Interviewer: Let's start with the surface the binder covers. The target is a DUF7674 family protein from Erwiniaceae, and the patch is built mostly from helices, with one loop along its edge. The binder is a 63-residue minibinder. Here are the two chains.

Target sequence: MITETEKLVEYYRSFSVKIDEDVKKCFEFWNPENPPALLLFSAIGRSIGFHIDELNENEKCILFNSIEDGIVSKDQTVSTAVATGLIEALVGAIGEDDNKWKRIFIFLGPETKKHALAWGNLFEK

Starting binder sequence: QSFLDQMIDALKRLKKKGSKGFLERFEKLIKFIEDNKNDPSSYKPIRFLFNSLIEDYIREQAA

Computed backbone of the complex, before any changes:
């Protein structure tokens, strides 16, 4: 039995060996338990932020289209894991690196952009 | 509300793993979330505190 969040995790880890390794570390820490979905998606978002420049333009487009599909998902478990887990951790990982933000921002879908900007504004306050 | 329950579950599970030097921080955040979960104005601060705590924890484990 594979849940929708588990399917997404396998999909995201396929984008890069480094993302896959970071996901493996998360599973190793929690072994023999499954990681909490929120923390697993947080680990993925953080890993994307660190390793995004290893993806070519097409791969970035495909990745962020999937993230957009996740945040707008009717499955609240998925949309919560993507929004609160993945996207917020991605914003944290990029931090104050304005050049990285400029490179990534153009690939964000509209709901992903909205969430990331709202999260950044909370941080600035 | 679903993210609040997931945050509490994650923090409680981290406590059980014997999270060195973070037990009190996890407990305080769990209590803060429980005390404020019915106040939507607290949700963004809660998410900020949660992400900050997890980031600190990850950084400490990597050191």
């Amino acid at each position: 039995m594979i849940t929708e969040t588990e399917k997404l995790v396998e999909y995201y880890r396929s984008f890069s060996v480094k993302i896959d390794e970071d996901v493996k570390k998360c599973f190793e820490f929690w072994n023999p338990e499954n990681p909490p979905a929120l923390l697993l998606f947080s680990a993925i978002g953080r890993s994307i932020g660190f390793h995004i420049d290893e993806l070519n333009e097409n791969e970035k487009c495909i990745l962020f289209n999937s993230i957009e599909d996740g945040i707008v998902s009717k499955d609240q478990t998925v949309s919560t894991a993507v929004a609160t887990g993945l996207i917020e951790a991605l914003v944290g990982a990029i931090g104050e690196d304005d050049n990285k933000w400029k490179r990534i921002f153009i690939f964000l879908g509209p709901e992903t952009k909205k969430h990331a900007l709202a999260w950044g504004n909370l941080f600035e306050k | 509300q679903s993210f609040l329950d997931q945050m509490i579950d994650a923090l409680k599970r981290l406590k059980k793993k014997g999270s060195k030097g973070f037990l009190e921080r996890f407990e305080k955040l769990i209590k803060f979330i429980e005390d404020n979960k019915n106040d939507p104005s607290s949700y963004k601060p809660i998410r900020f505190l949660f992400n900050s705590l997890i980031e600190d924890y990850i950084r400490e484990q990597a050191a």

What does each side bring?

Designer: The target offers a greasy area around Phe29, Trp30, Leu38 and Leu39, a loop with Glu33, Asn34 and Pro36, and a more mixed area with Thr84, Glu88 and Trp119. The binder covers these with its first and third helices. On helix 1, Leu14 sits among Phe29, Trp30 and Leu39, while Arg13 pairs with Glu33. On helix 3, Arg47 pairs with Glu88, and Phe50 and Ile54 cover the target's leucines. Structures and outcomes alike are computed by a prediction model, and no experiment has checked them.

Interviewer: Trial 1 is leucine 14 to tryptophan, on helix 1. What does the old residue touch?

Designer: Leu14 nestles against the target's Phe29, Trp30 and Leu39. The mutation is predicted to weaken binding greatly, so the template stays as it was. The model can't settle on a placement for the variant, so there are no new contacts to read. A likely reason is size: tryptophan is much bulkier than leucine, and this spot is already crowded with large side chains.

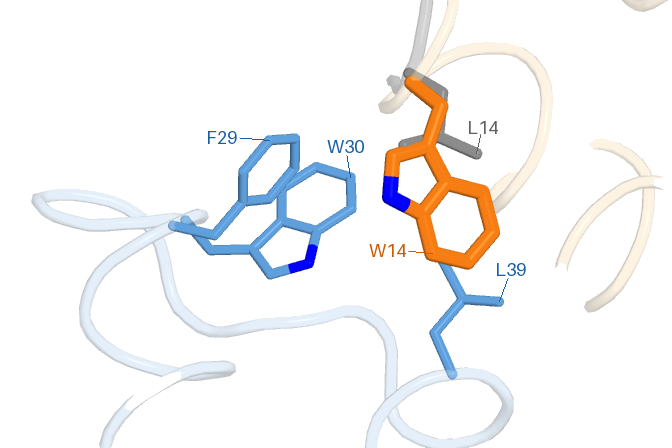
Leucine 14 to tryptophan, with the old side chain in gray, the new one in orange and the target's Phe29, Trp30 and Leu39 in blue, the variant being laid onto the earlier pose. The close-ups each come from a single predicted structure, whose polar contacts are dashed; the text follows the consensus of the predictions, so the two can differ.

Interviewer: Trial 2 stays on helix 1, with alanine 10 to leucine.

Designer: Ala10 is a small residue resting on the target's Pro36 and Leu39. Enlarging it is predicted to impair binding severely, and the template is unchanged. Again the model gives no trustworthy position for the new side chain. Leucine is as nonpolar as alanine, so its extra bulk is the likelier problem.

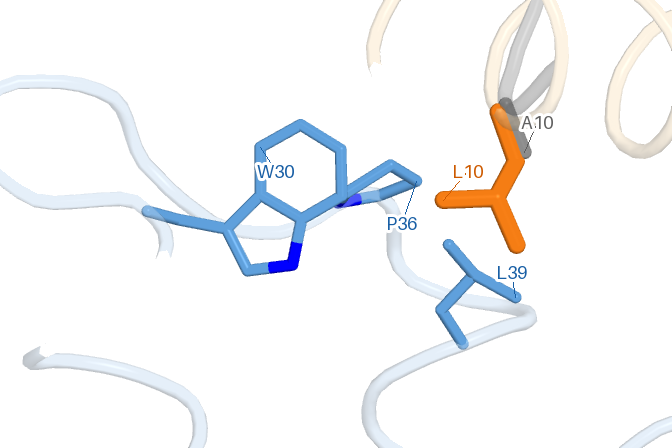
Alanine 10 to leucine, laid onto the earlier pose, near the target's Trp30, Pro36 and Leu39.

Interviewer: Trial 3 moves to helix 3 with two mutations, arginine 47 to methionine and glutamate 55 to aspartate.

Designer: Arg47 lies on the target's Thr84 and Trp119 and forms a salt bridge with Glu88. Glu55 only brushes Gly92. Together the mutations are predicted to weaken binding by a wide margin, and neither is kept. The variant's interface can't be read with confidence. Methionine has no charge to offer Glu88, which may matter, but the pair can't be separated.

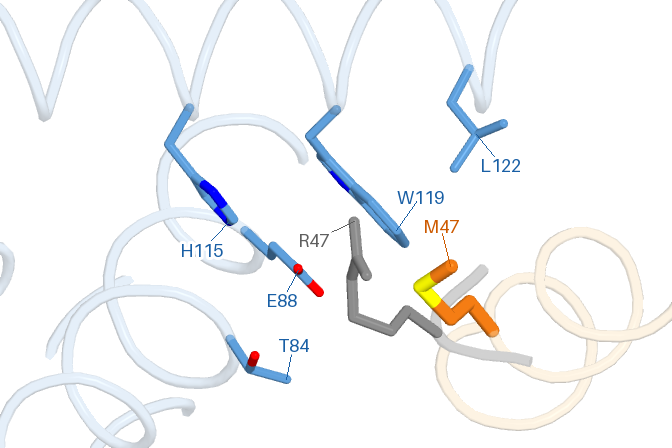
Arginine 47 to methionine, near the target's Thr84, Glu88, His115, Trp119 and Leu122.

Interviewer: Trial 4 also pairs two: leucine 14 to glutamate and phenylalanine 48 to arginine.

Designer: Leu14 has the greasy contacts described earlier, and Phe48, on helix 3, lies against the target's Trp119. The pair is predicted to impair binding drastically, so the template stands. No dependable arrangement emerges for either residue. A negative charge among Phe29, Trp30 and Leu39 is a plausible cause, though the arginine's share is unknown.

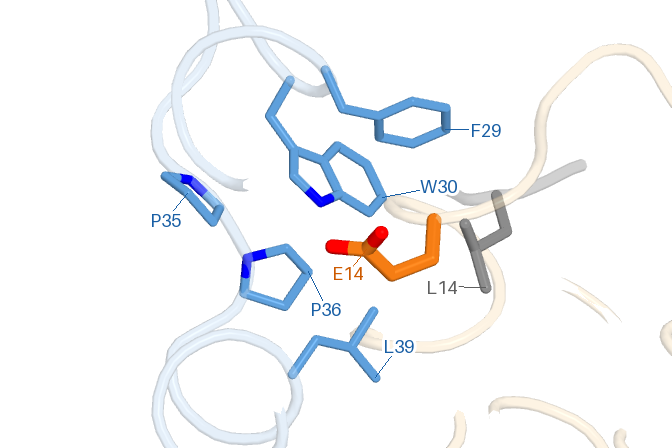
Leucine 14 to glutamate, laid onto the earlier pose, near the target's Phe29, Trp30, Pro35, Pro36 and Leu39.

Interviewer: In trial 5, isoleucine 8 becomes valine and phenylalanine 48 becomes lysine. What is there beforehand?

Designer: Ile8 has no lasting contact with the target, and Phe48 rests on Trp119. This pair is predicted to strengthen binding greatly, and both mutations enter the template. Lys48 hydrogen-bonds to the backbone of the target's Trp119 and lies along Trp119, Leu122 and Phe123. Lysine combines a long nonpolar stretch with a charged end, which may suit this mixed spot. Val8 still touches nothing steadily, but its contribution isn't isolated.

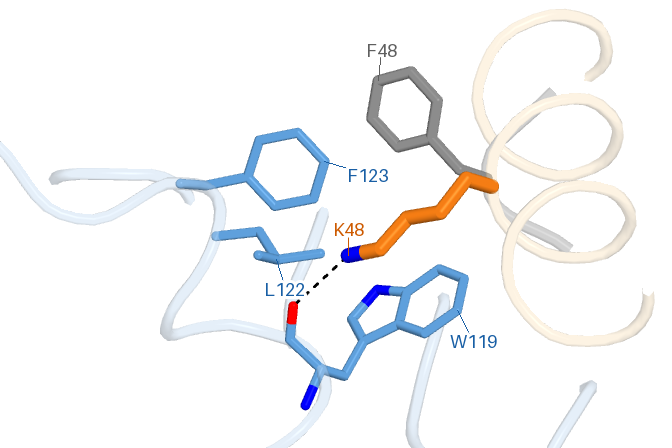
Phenylalanine 48 to lysine, near the target's Trp119, Leu122 and Phe123.

Interviewer: Trial 6 starts from that new template, with lysine 17 to methionine and arginine 47 to leucine.

Designer: Lys17, on helix 1, hydrogen-bonds to the backbone of the target's Phe29 and lies against Phe29 and Trp30. Arg47 holds its salt bridge with Glu88 and also touches Trp119. The double change is predicted to weaken binding very strongly, and the template keeps both old residues. The model commits to no clear placement. Both mutations remove a positive charge, a loss that may hurt, but the pair doesn't show which matters more.

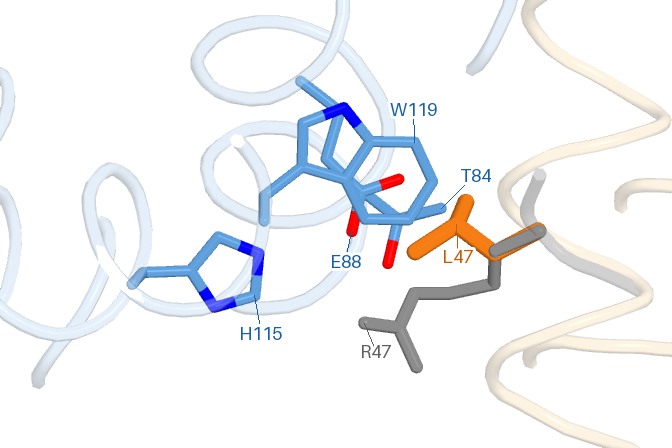
Arginine 47 to leucine, laid onto the earlier pose, near the target's Thr84, Glu88, His115 and Trp119.

Interviewer: Trial 7 is a single mutation, arginine 13 to alanine. What does the arginine do?

Designer: It sits by the loop, resting on the target's Trp30 and Pro36, with a salt bridge to Glu33 and a hydrogen bond to the backbone of Asn34. Trimming it to alanine is predicted to impair binding clearly, though less than the heaviest losses so far, and the template keeps the arginine. Ala13 touches only Trp30. The binder's Lys17 picks up a salt bridge with Glu33, which perhaps makes up for part of the lost charge pairing.

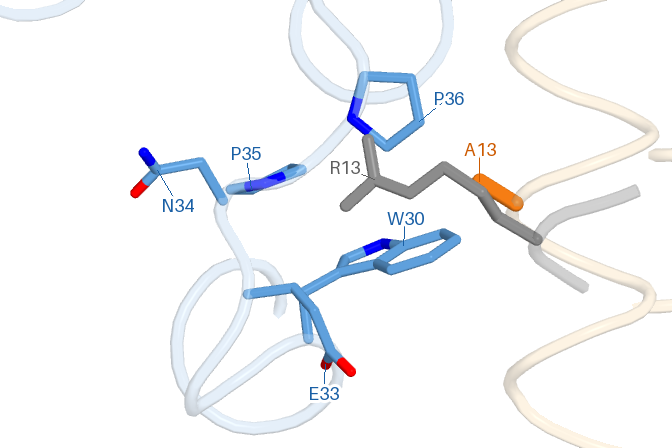
Arginine 13 to alanine, near the target's Trp30, Glu33, Asn34, Pro35 and Pro36.

Interviewer: For trial 8, helix 3 takes asparagine 51 to arginine and tyrosine 57 to phenylalanine.

Designer: Asn51 hydrogen-bonds to the target's Glu88 and touches Trp119, while Tyr57 lies on Phe29. The pair is predicted to improve binding, and both mutations are carried forward. Arg51 hydrogen-bonds to Ser42 and to the backbone of Thr84 and Gly85, and it packs against Glu88, Ala89 and Trp119. Phe57 keeps the contact with Phe29. The longer, charged side chain at 51 probably helps by reaching more partners, though the two effects aren't separated.

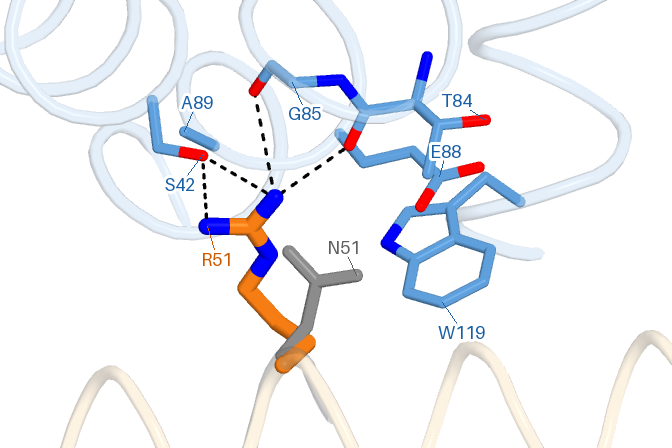
Asparagine 51 to arginine, near the target's Ser42, Thr84, Gly85, Glu88, Ala89 and Trp119.

Interviewer: Trial 9 combines phenylalanine 3 to isoleucine with arginine 13 to lysine, both on helix 1.

Designer: Phe3 comes only loosely near the target's Thr80 and Thr84, and Arg13 has its contacts with Trp30, Pro36, Glu33 and Asn34. The combination is predicted to weaken binding sharply, so the template doesn't change. Ile3 actually gains contact with Leu38, Thr80 and Thr84, whereas Lys13 keeps only Trp30. Those lost polar contacts may contribute, but alanine at 13 loses them too at a smaller cost, so they don't explain the whole drop.

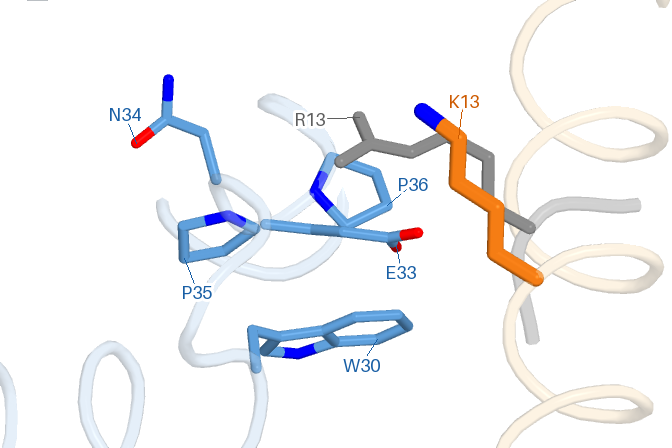
Arginine 13 to lysine, near the target's Trp30, Glu33, Asn34, Pro35 and Pro36.

Interviewer: Trial 10 is isoleucine 54 to valine, on helix 3.

Designer: Ile54 covers the target's Leu39. The swap is predicted to leave binding about the same, and the template retains isoleucine. Val54 makes the same contact, as might be expected from two nonpolar side chains of similar size.

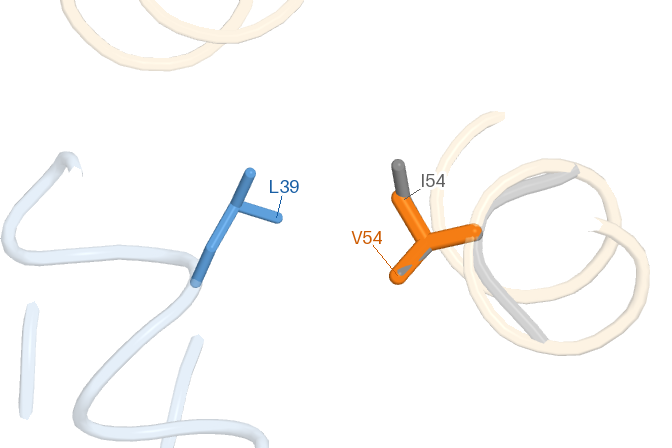
Isoleucine 54 to valine, near the target's Leu39.

Interviewer: Trial 11 returns to position 10, this time with alanine to serine.

Designer: Ala10 still rests on the target's Pro36 and Leu39. Binding is predicted to be essentially unchanged, and alanine stays in the template. Ser10 touches the same two residues. Serine is nearly as small as alanine, which probably explains why it is tolerated where leucine isn't.

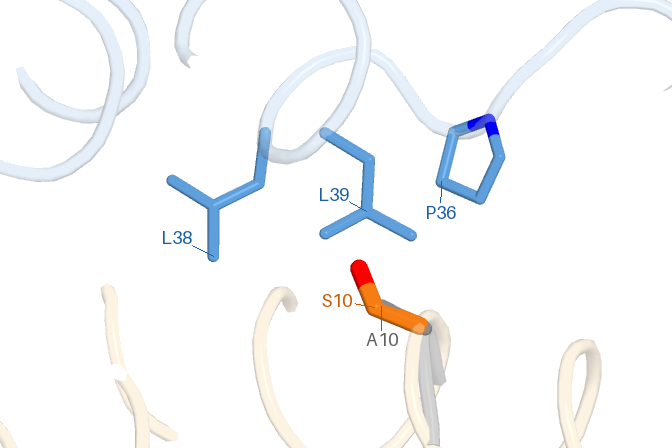
Alanine 10 to serine, near the target's Pro36, Leu38 and Leu39.

Interviewer: Trial 12 has arginine 13 to lysine again, now with arginine 47 to asparagine.

Designer: Arg13 has its usual contacts by the loop, and Arg47 pairs with the target's Glu88 and touches Trp119. Together the mutations are predicted to impair binding heavily, and the template keeps both arginines. Lys13 still rests on Trp30 and Pro36 but loses its polar contacts. Asn47 swaps the salt bridge for a hydrogen bond to Glu88. Elsewhere, the binder's Lys44 and Lys48 lose hydrogen bonds to the target's backbone, even as Lys17 gains a salt bridge with Glu33. Weaker charge pairing at 47 may be part of the cause.

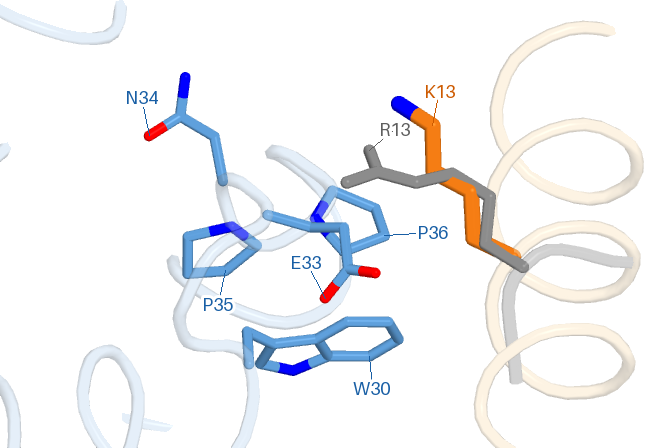
Arginine 13 to lysine, near the target's Trp30, Glu33, Asn34, Pro35 and Pro36.

Interviewer: In trial 13, glutamine 6 on helix 1 becomes methionine.

Designer: Gln6 lies on the target's Leu38. The mutation is predicted to strengthen binding, and methionine joins the template. Met6 keeps Leu38 and adds Thr80. A nonpolar side chain is probably a better match for a leucine than glutamine's polar end, and here a single mutation accounts for the gain.

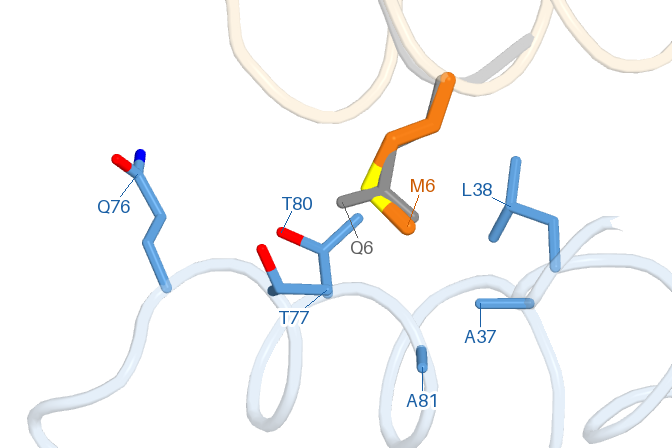
Glutamine 6 to methionine, near the target's Ala37, Leu38, Gln76, Thr77, Thr80 and Ala81.

Interviewer: Trial 14 repeats alanine 10 to serine and adds lysine 12 to arginine.

Designer: Ala10 has its familiar contacts with Pro36 and Leu39, and Lys12 has no steady one. The pair is predicted to make little difference to binding, so the template remains as it is. Ser10 keeps both contacts, and Arg12 still finds no lasting partner. Position 12 keeps its positive charge, so a small effect is unsurprising.

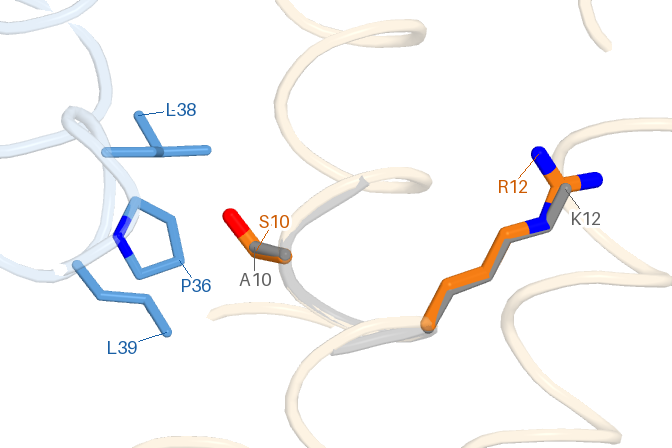
Alanine 10 to serine, in the variant that also carries lysine 12 to arginine, near the target's Pro36, Leu38 and Leu39.

Interviewer: Trial 15 takes phenylalanine 26 to leucine on helix 2 and proline 45 to glutamate on helix 3. Do these touch the target?

Designer: Neither does so steadily, before or after. Even so, the pair is predicted to weaken binding, and the template is left alone. The visible shifts are elsewhere: the binder's Leu14 trades Leu39 for Phe29, and Lys48 loses its hydrogen bond to the backbone of Trp119. The contacts don't show which mutation is responsible, or why.

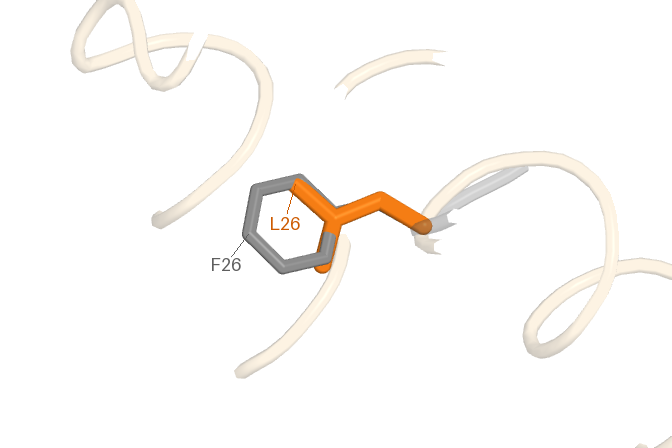
Phenylalanine 26 to leucine, with no target residue close enough to be drawn.

Interviewer: And trial 16 pairs serine 2 to leucine with arginine 13 to alanine.

Designer: Ser2 touches the target's Gln76, and Arg13 has its contacts with Trp30, Pro36, Glu33 and Asn34. Binding is predicted to stay about level, and the template isn't replaced. Leu2 still touches Gln76, and Ala13 keeps only Trp30. Lys17 gains a salt bridge with Glu33 and hydrogen bonds to the backbone of Asn31 and Trp30. That may offset the missing arginine, though Leu2 could also be helping.

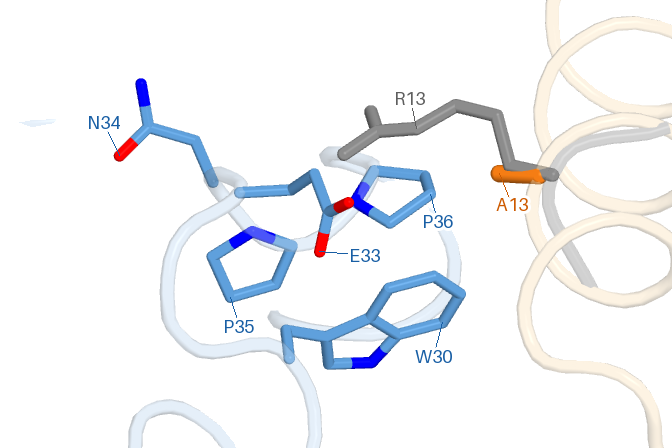
Arginine 13 to alanine, in the variant that also carries serine 2 to leucine, near the target's Trp30, Glu33, Asn34, Pro35 and Pro36.

Interviewer: Which design is the overall best?

Designer: The template from trial 13, with Met6, Val8, Lys48, Arg51 and Phe57. It is predicted to bind far more strongly than the start, and its modelled interface is confident.

Final binder sequence: QSFLDMMVDALKRLKKKGSKGFLERFEKLIKFIEDNKNDPSSYKPIRKLFRSLIEDFIREQAA

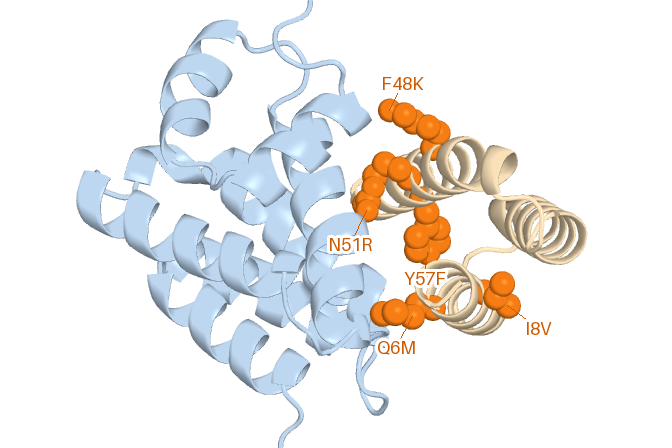
The whole final complex, with the target in pale blue, the binder in pale orange and the side chains that differ from the start as orange spheres.

Interviewer: What, then, does this target want from a binder?

Designer: On helix 1, the predictions favor a nonpolar residue of moderate size at 14, facing Phe29, Trp30 and Leu39: tryptophan fails there alone, and glutamate fails in a pair. Position 10 needs something small, alanine or serine, and methionine at 6 suits Leu38. Arginine is the safest choice at 13, near Glu33. Alanine there costs binding by itself but is tolerated beside Leu2, and lysine appears only in pairs that do badly. Lys17 looks useful, though its replacement is never tested alone.

On helix 3, arginine at 47 is favored opposite Glu88. Methionine, leucine and asparagine all accompany large predicted losses, but always with a second mutation. Lysine at 48 and arginine at 51 come with predicted gains, also in pairs. Arg51 does sit near the target's Arg46, a like charge that could limit its benefit. Position 54 accepts isoleucine or valine, and an aromatic residue at 57 keeps contact with Phe29.

What to avoid is extra bulk at 10 or 14, a negative charge at 14, and the loss of positive charge at 47. Residues that never touch the target also deserve care, as the change at 26 and 45 shows. Nor is adding contacts enough: isoleucine at 3 gains several in a variant that is still predicted to bind far worse.